Biochemist: The target is a DUF4352 domain-containing protein from Flavobacteriaceae.

Target sequence: MNQLTISISLILKKINEELMKKTFLILLIVPLLSFSQKNIGIEDKFKITESIEAFSTGILFSKRVEISTTPTGTNVEKAEKGYKFLEMMIRMKNITKITQSLDLAKFQLVDEKSTVYTPNLCQANNLNKIYCDKFDFKLKKNKKKFILITFSPLIPDDISIKTIRYDGVDIYEFKE

Starting minibinder: MVEIEQSKNNIFINVELKNAEVIFLITKEDGKYEIDILTRRPGKPPEMKVVEAKTEEEVVDVVGRYVRRALQ

Here is the predicted structure of the unmutated complex.
Amino acid sequence: MNQLTISISLILKKINEELMKKTFLILLIVPLLSFSQKNIGIEDKFKITESIEAFSTGILFSKRVEISTTPTGTNVEKAEKGYKFLEMMIRMKNITKITQSLDLAKFQLVDEKSTVYTPNLCQANNLNKIYCDKFDFKLKKNKKKFILITFSPLIPDDISIKTIRYDGVDIYEFKE
Amino acid sequence: MVEIEQSKNNIFINVELKNAEVIFLITKEDGKYEIDILTRRPGKPPEMKVVEAKTEEEVVDVVGRYVRRALQ
Repeated sequence: MNQLTISISLILKKINEELMKKTFLILLIVPLLSFSQKNIGIEDKFKITESIEAFSTGILFSKRVEISTTPTGTNVEKAEKGYKFLEMMIRMKNITKITQSLDLAKFQLVDEKSTVYTPNLCQANNLNKIYCDKFDFKLKKNKKKFILITFSPLIPDDISIKTIRYDGVDIYEFKE
Repeated sequence: MVEIEQSKNNIFINVELKNAEVIFLITKEDGKYEIDILTRRPGKPPEMKVVEAKTEEEVVDVVGRYVRRALQ
């Protein structure tokens, strides 16, 4: 499959245009653009189980996250110096003709030092965060769902994720 | 602040704004672009959307639209 690359310069130009529109009254402010490589997008689709496939997955590193599980909660936790919160945004598809369940608490991320990170909070569109072991994840035939998972413990700033694991099985290995 | 990571099959963008964070994961599937969009604001549930686009120009437009929405 021939993969077309989108011009990053066009994307940056568009983002800059929107930022300048908002800051129109402060015309001399130039946004600081940075090309950091902490967030990781996954190139390929992969099976989580025989019945559920991930086809859009990103690993996020965040200094602050909202950890409240109530609608009115405003408890934003800041990671201690030298560490970040580890999160995964993942879109999954049921590739079968029957409703499938998935225990989101069985995901793990494994870093290059073999430290294992386990799900803490799970979240779907416009819903409160729920502890992942209490998230009733079901996916009807041919349906897709987009989930955000916040992991524990915090990850050191300079450590990379090497593996996604589900139910003790390595389901994806990041390439060097 | 804007962070971009590109690989051969996807582009991952994090746009940090004063009161919001917008994250785009852009992939190509079956000749179409799919754009996963995570918008986060302090104290609010995230908005999580998927948008299809047929062309690079449409992808750029979607990114611009969601950055604009997040600035409001």

Structural biologist: Every structure and change in binding here comes from computation, not experiment.

Biochemist: What does the binder's E29Y/K44Q step do?

Structural biologist: Glu29 forms a salt bridge with target Lys45, while Lys44 has no lasting partner. The modelled interaction gets stronger. Neither new residue holds a steady contact, though binder Ser7 gains a hydrogen bond to target Glu43, so the cause is unclear. Both substitutions enter the parent sequence.

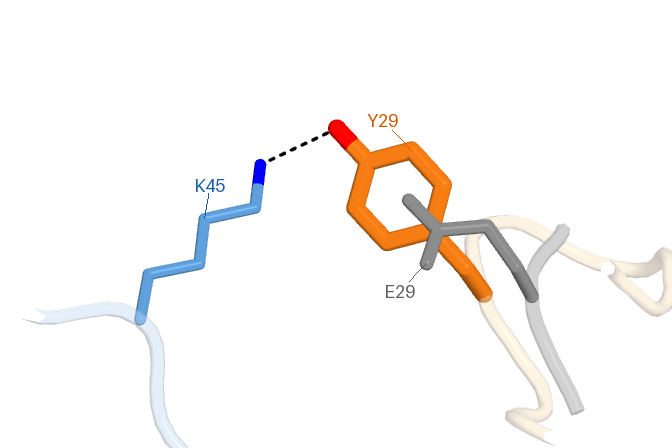
E29Y near target Lys45, with the old side chain gray, the new one orange and target residues blue. Throughout, dashed lines are the polar contacts of just the one model drawn; only those that persist from model to model count as bonds in the text.

Biochemist: And M48L/V50A?

Structural biologist: Met48, on a strand, lies against target Ala124, Asn125, Phe146, Ile147 and Leu148, with a backbone hydrogen bond to Asn125. Val50 touches target Arg91. Predicted binding is about the same, so neither substitution stays. Leucine loses Ile147 and bonds to Asn126 instead, while alanine still reaches Arg91.

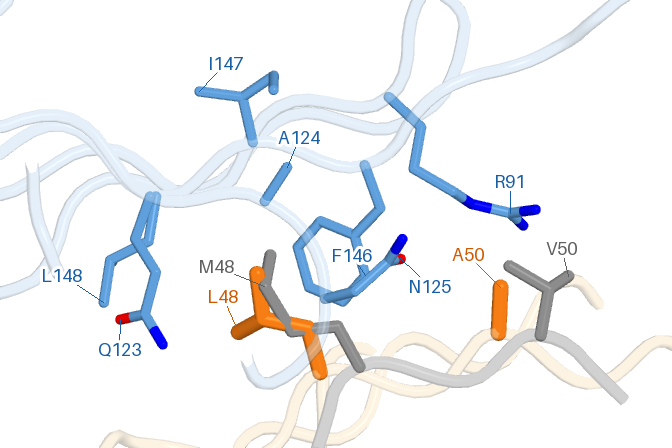
M48L/V50A beside target Arg91, Ala124, Asn125 and Phe146 to Leu148.

Biochemist: What about V60I, in the binder's helix?

Structural biologist: Val60 rests on Ser7 and Ile11 of a target helix. The modelled interaction hardly changes, and valine stays. Isoleucine also reaches target Leu4, but the extra carbon apparently adds little.

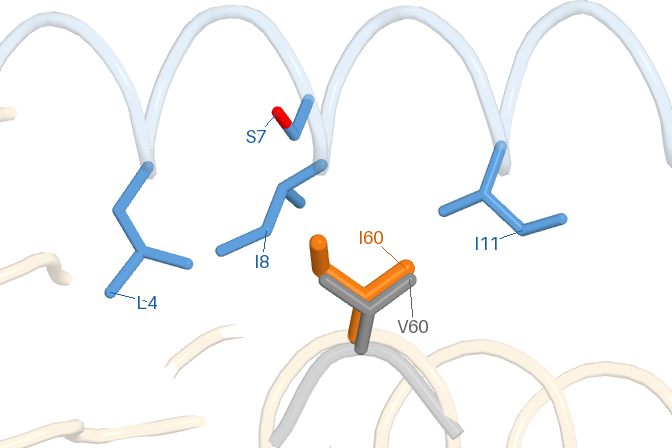
V60I with target Leu4, Ser7, Ile8 and Ile11.

Biochemist: And V59T next door?

Structural biologist: Val59 contacts target Leu4. Predicted binding holds level, leaving the parent sequence unchanged. Threonine keeps the contact, probably because it is branched like valine and similar in size.

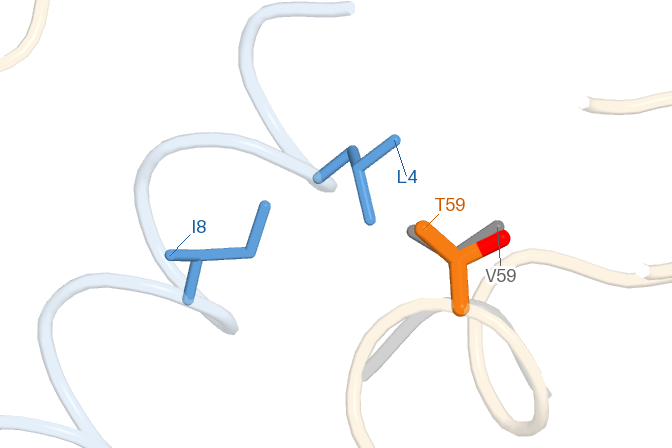
V59T near target Leu4 and Ile8.

Biochemist: How does F12S/V50E fare?

Structural biologist: Phe12 spreads from its strand across target Asn39, Ile40, Gly41, Gly58, Leu60 and Met89, and Val50 meets target Arg91. The pair is expected to bind about as well and is not adopted. Serine retains only Asn39, while glutamate forms a salt bridge with Arg91 and touches target Phe146. The charge pairing may offset the lost packing, but neither substitution is tested alone.

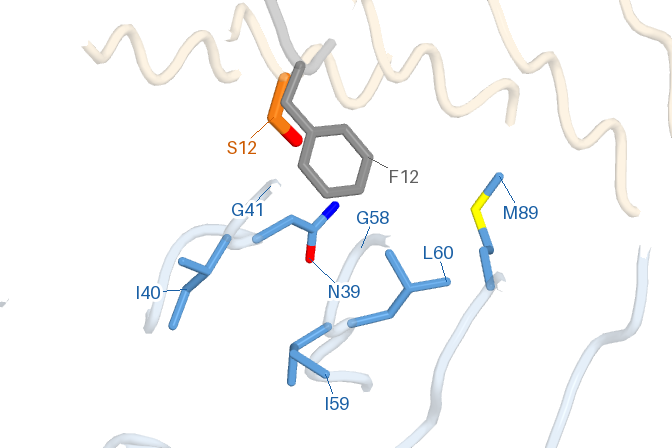
F12S facing target Asn39 to Gly41, Gly58, Leu60 and Met89.

Biochemist: What happens with Q6E/R40K?

Structural biologist: Gln6 touches target Met1 and hydrogen-bonds to Thr5. Arg40 hydrogen-bonds to target Ser62 and forms a salt bridge with Glu87. This step is predicted to weaken binding and is dropped. Lysine keeps both partners, and glutamate adds hydrogen bonds to target Asn2. However, binder Pro45 and Pro46 lose their hold on the target's Asn126 loop, which may be the cost.

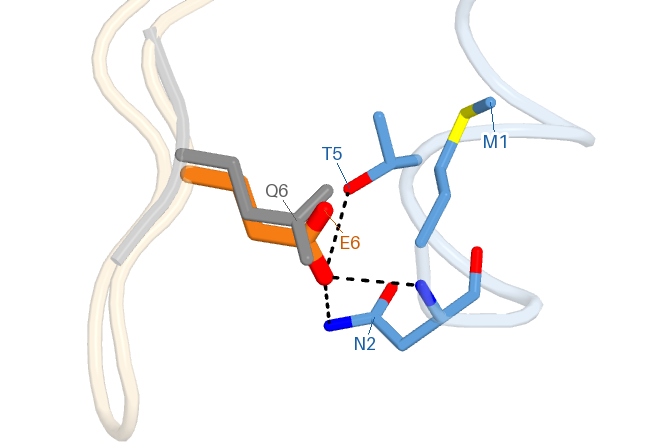
Q6E beside target Met1, Asn2 and Thr5.

Biochemist: And T39I?

Structural biologist: Thr39 sits on a strand, with no steady target contact. The variant is predicted to bind more tightly and becomes the parent sequence. Isoleucine has no steady contact either, so the effect is presumably indirect. It favors strands and might stabilize the binder's sheet.

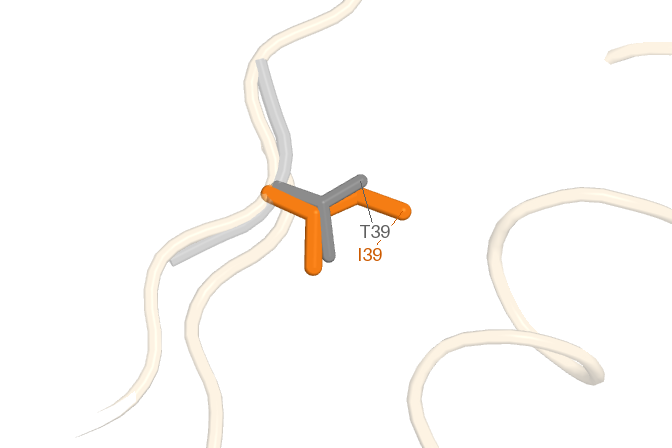
T39I, with no target residue close enough to draw.

Biochemist: What of M1Q/P45I, both in binder loops?

Structural biologist: Met1 only grazes target Val30, Pro31 and Ser34, whereas Pro45 nestles against target Asn126 and Leu127. The modelled interaction gets weaker, so both are discarded. Glutamine finds no stable partner, and isoleucine meets target Pro71 and Asn128 instead. Proline's rigid ring may shape this loop, though either substitution could be responsible.

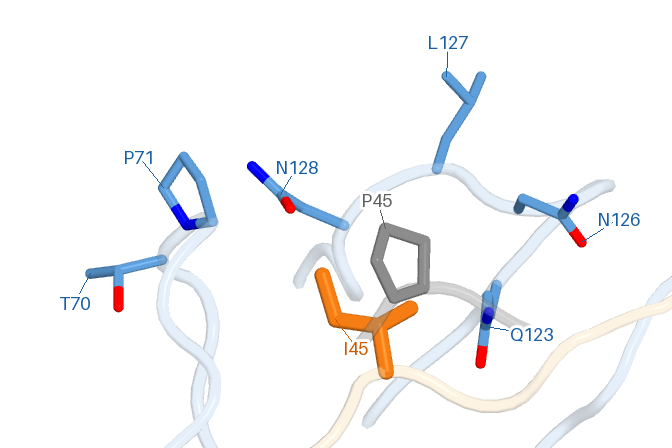
P45I among target Pro71 and Asn126 to Asn128.

Biochemist: What does M48L do alone?

Structural biologist: Met48 still spans target Ala124, Asn125 and Phe146 to Leu148. Replacing it is predicted to diminish binding sharply, so it stays. Leucine keeps the backbone bond to Asn125 but misses Ile147 and Leu148, suggesting that methionine's longer, flexible chain fits better. Yet M48L/V50A also loses Ile147 and is neutral on the earlier parent sequence, so context seems to matter.

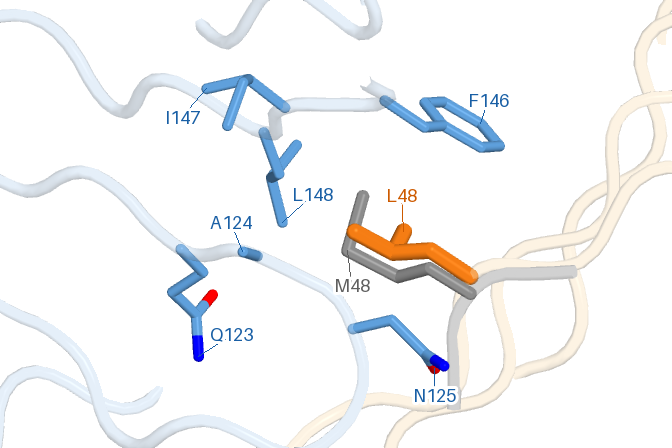
M48L against target Gln123 to Asn125 and Phe146 to Leu148.

Biochemist: And M48L/K49H?

Structural biologist: Met48 occupies that same patch, and Lys49 brushes target Asn125 and Phe146. This is expected to be a much weaker binder and is set aside. Leucine reaches target Leu148 but not Ile147, and its backbone bond moves to Asn126. Histidine makes only glancing contact and apparently offers no rescue.

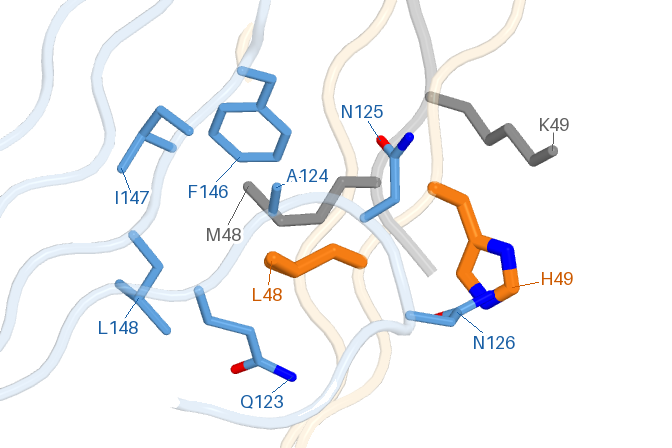
M48L/K49H near target Gln123 to Asn126 and Phe146 to Leu148.

Biochemist: How about R40I/R68Q?

Structural biologist: Arg40 engages target Ser62 and Glu87. Arg68, on the helix, lies against target Ile15 and forms a salt bridge with Glu18. Predicted binding is far weaker, and both arginines stay. The model cannot place this binder reliably, so its contacts are unknown. Removing positive charges opposite glutamates is a plausible cause, but their shares cannot be separated.

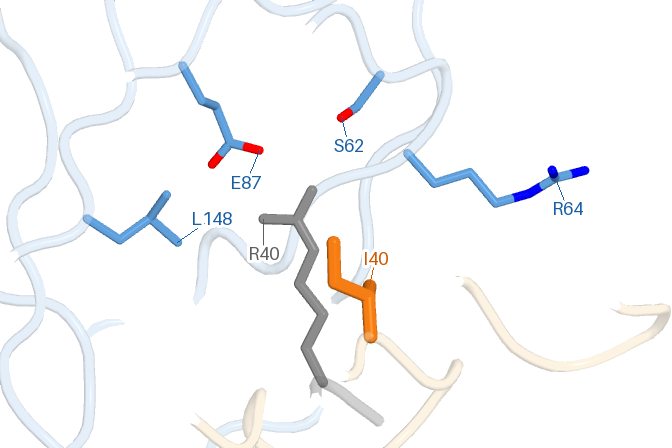
The R40I site with target Ser62, Arg64, Glu87 and Leu148.

Biochemist: What does K18E/M48L give?

Structural biologist: Lys18, in a loop, skims target Leu27, and Met48 covers its usual patch. The design is predicted to bind more weakly and is not kept. Glutamate has no lasting contact, while leucine again misses target Ile147 and Leu148. The loss is milder than with M48L alone, for no reason evident in the contacts.

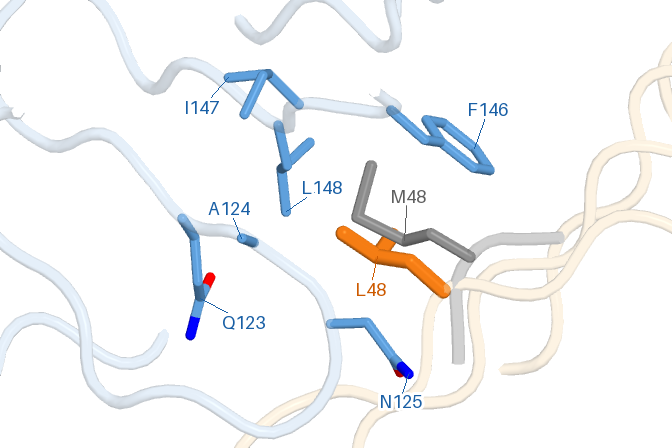
M48L beside target Ala124, Asn125 and Phe146 to Leu148.

Biochemist: And I26F/M48F?

Structural biologist: Ile26, on a strand, lightly touches target Met1 and Ile8, while Met48 sits by target Phe146. The modelled interaction gets much weaker, so the parent sequence stands. No trustworthy arrangement of the complex emerges. Either bulky ring might disturb the fit, but that is conjecture.

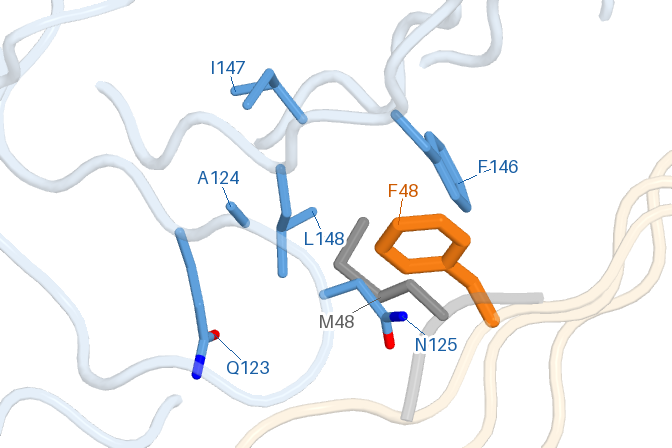
The M48F site with target Gln123 to Asn125 and Phe146 to Leu148.

Biochemist: What about P46D/M48F?

Structural biologist: Pro46 rests on target Gln123 and shares a backbone hydrogen bond with Asn126, next to Met48's patch. The step is predicted to weaken binding greatly and is dropped. The binder shifts position, aspartate trades proline's contacts for a salt bridge with target Lys129, and phenylalanine misses Ile147. The new charge pair seemingly cannot make up for the altered fit.

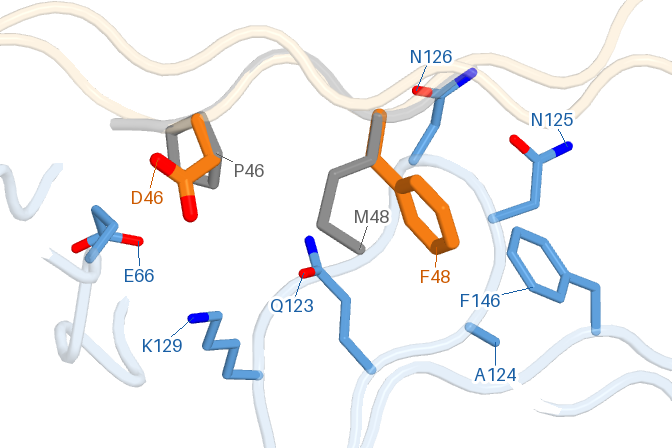
P46D/M48F near target Gln123 to Asn126, Lys129 and Phe146, with the old binder laid onto the new pose.

Biochemist: And S7Y/V50A?

Structural biologist: Ser7, on a strand, hydrogen-bonds to target Glu43, and Val50 contacts target Arg91 and Phe146. The pair is predicted to boost binding and joins the parent sequence. Tyrosine lies on target Ile40 and Gly41, binder Lys8 gains a salt bridge with Glu43, and alanine keeps only Arg91. A flat ring may suit the backbone exposed at glycine, although neither substitution is isolated.

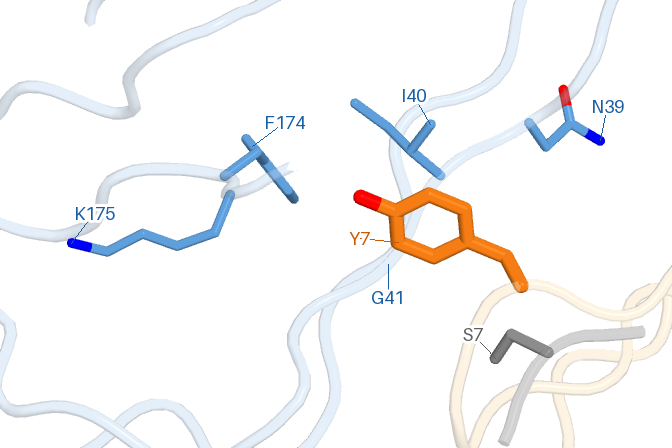
S7Y by target Asn39, Ile40 and Gly41, with the old binder laid onto the new pose.

Biochemist: Which design comes out best overall?

Structural biologist: The one carrying S7Y/E29Y/T39I/K44Q/V50A. It is expected to be a much stronger binder than the starting design, and its interface is confidently modelled.

Final sequence: MVEIEQYKNNIFINVELKNAEVIFLITKYDGKYEIDILIRRPGQPPEMKAVEAKTEEEVVDVVGRYVRRALQ

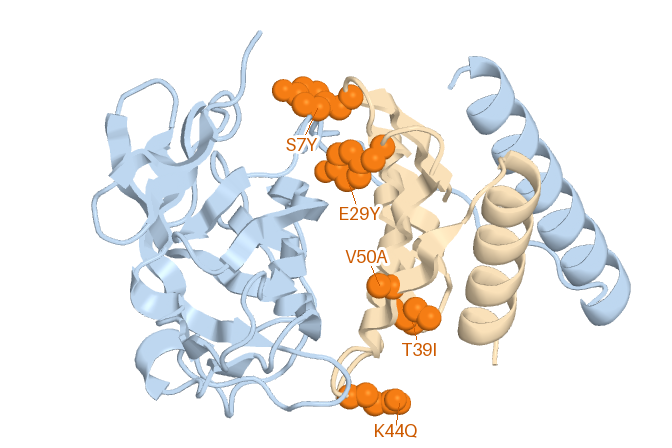
The final complex, with the target pale blue, the binder pale orange and side chains that differ from the start as orange spheres.

Biochemist: So what does this target want from a binder?

Structural biologist: The predictions favor methionine at binder position 48, reaching across target Ala124, Asn125 and Phe146 to Leu148, with Pro45 and Pro46 against the Asn126 loop. They also favor complementary charges: binder Arg40, Arg68 and Lys8 opposite target Glu87, Glu18 and Glu43, and binder Glu34 and Asp36 opposite target Arg91, though none is tested singly.

Aromatic residues cover the target's sheet and adjoining loop. Binder Tyr7 and Phe12 share Ile40, and Tyr29 meets target Asp44 and Phe55 in the final model. Binder Val59, Val60 and Val67 give the target helix a nonpolar face, with modest changes tolerated at 59 and 60. Position 50 appears permissive, and isoleucine at 39 is favored without steady target contact.

The predictions argue against leucine or phenylalanine at 48, and against removing Arg40 and Arg68 together. They also suggest leaving the prolines alone, although those are only ever replaced alongside another substitution.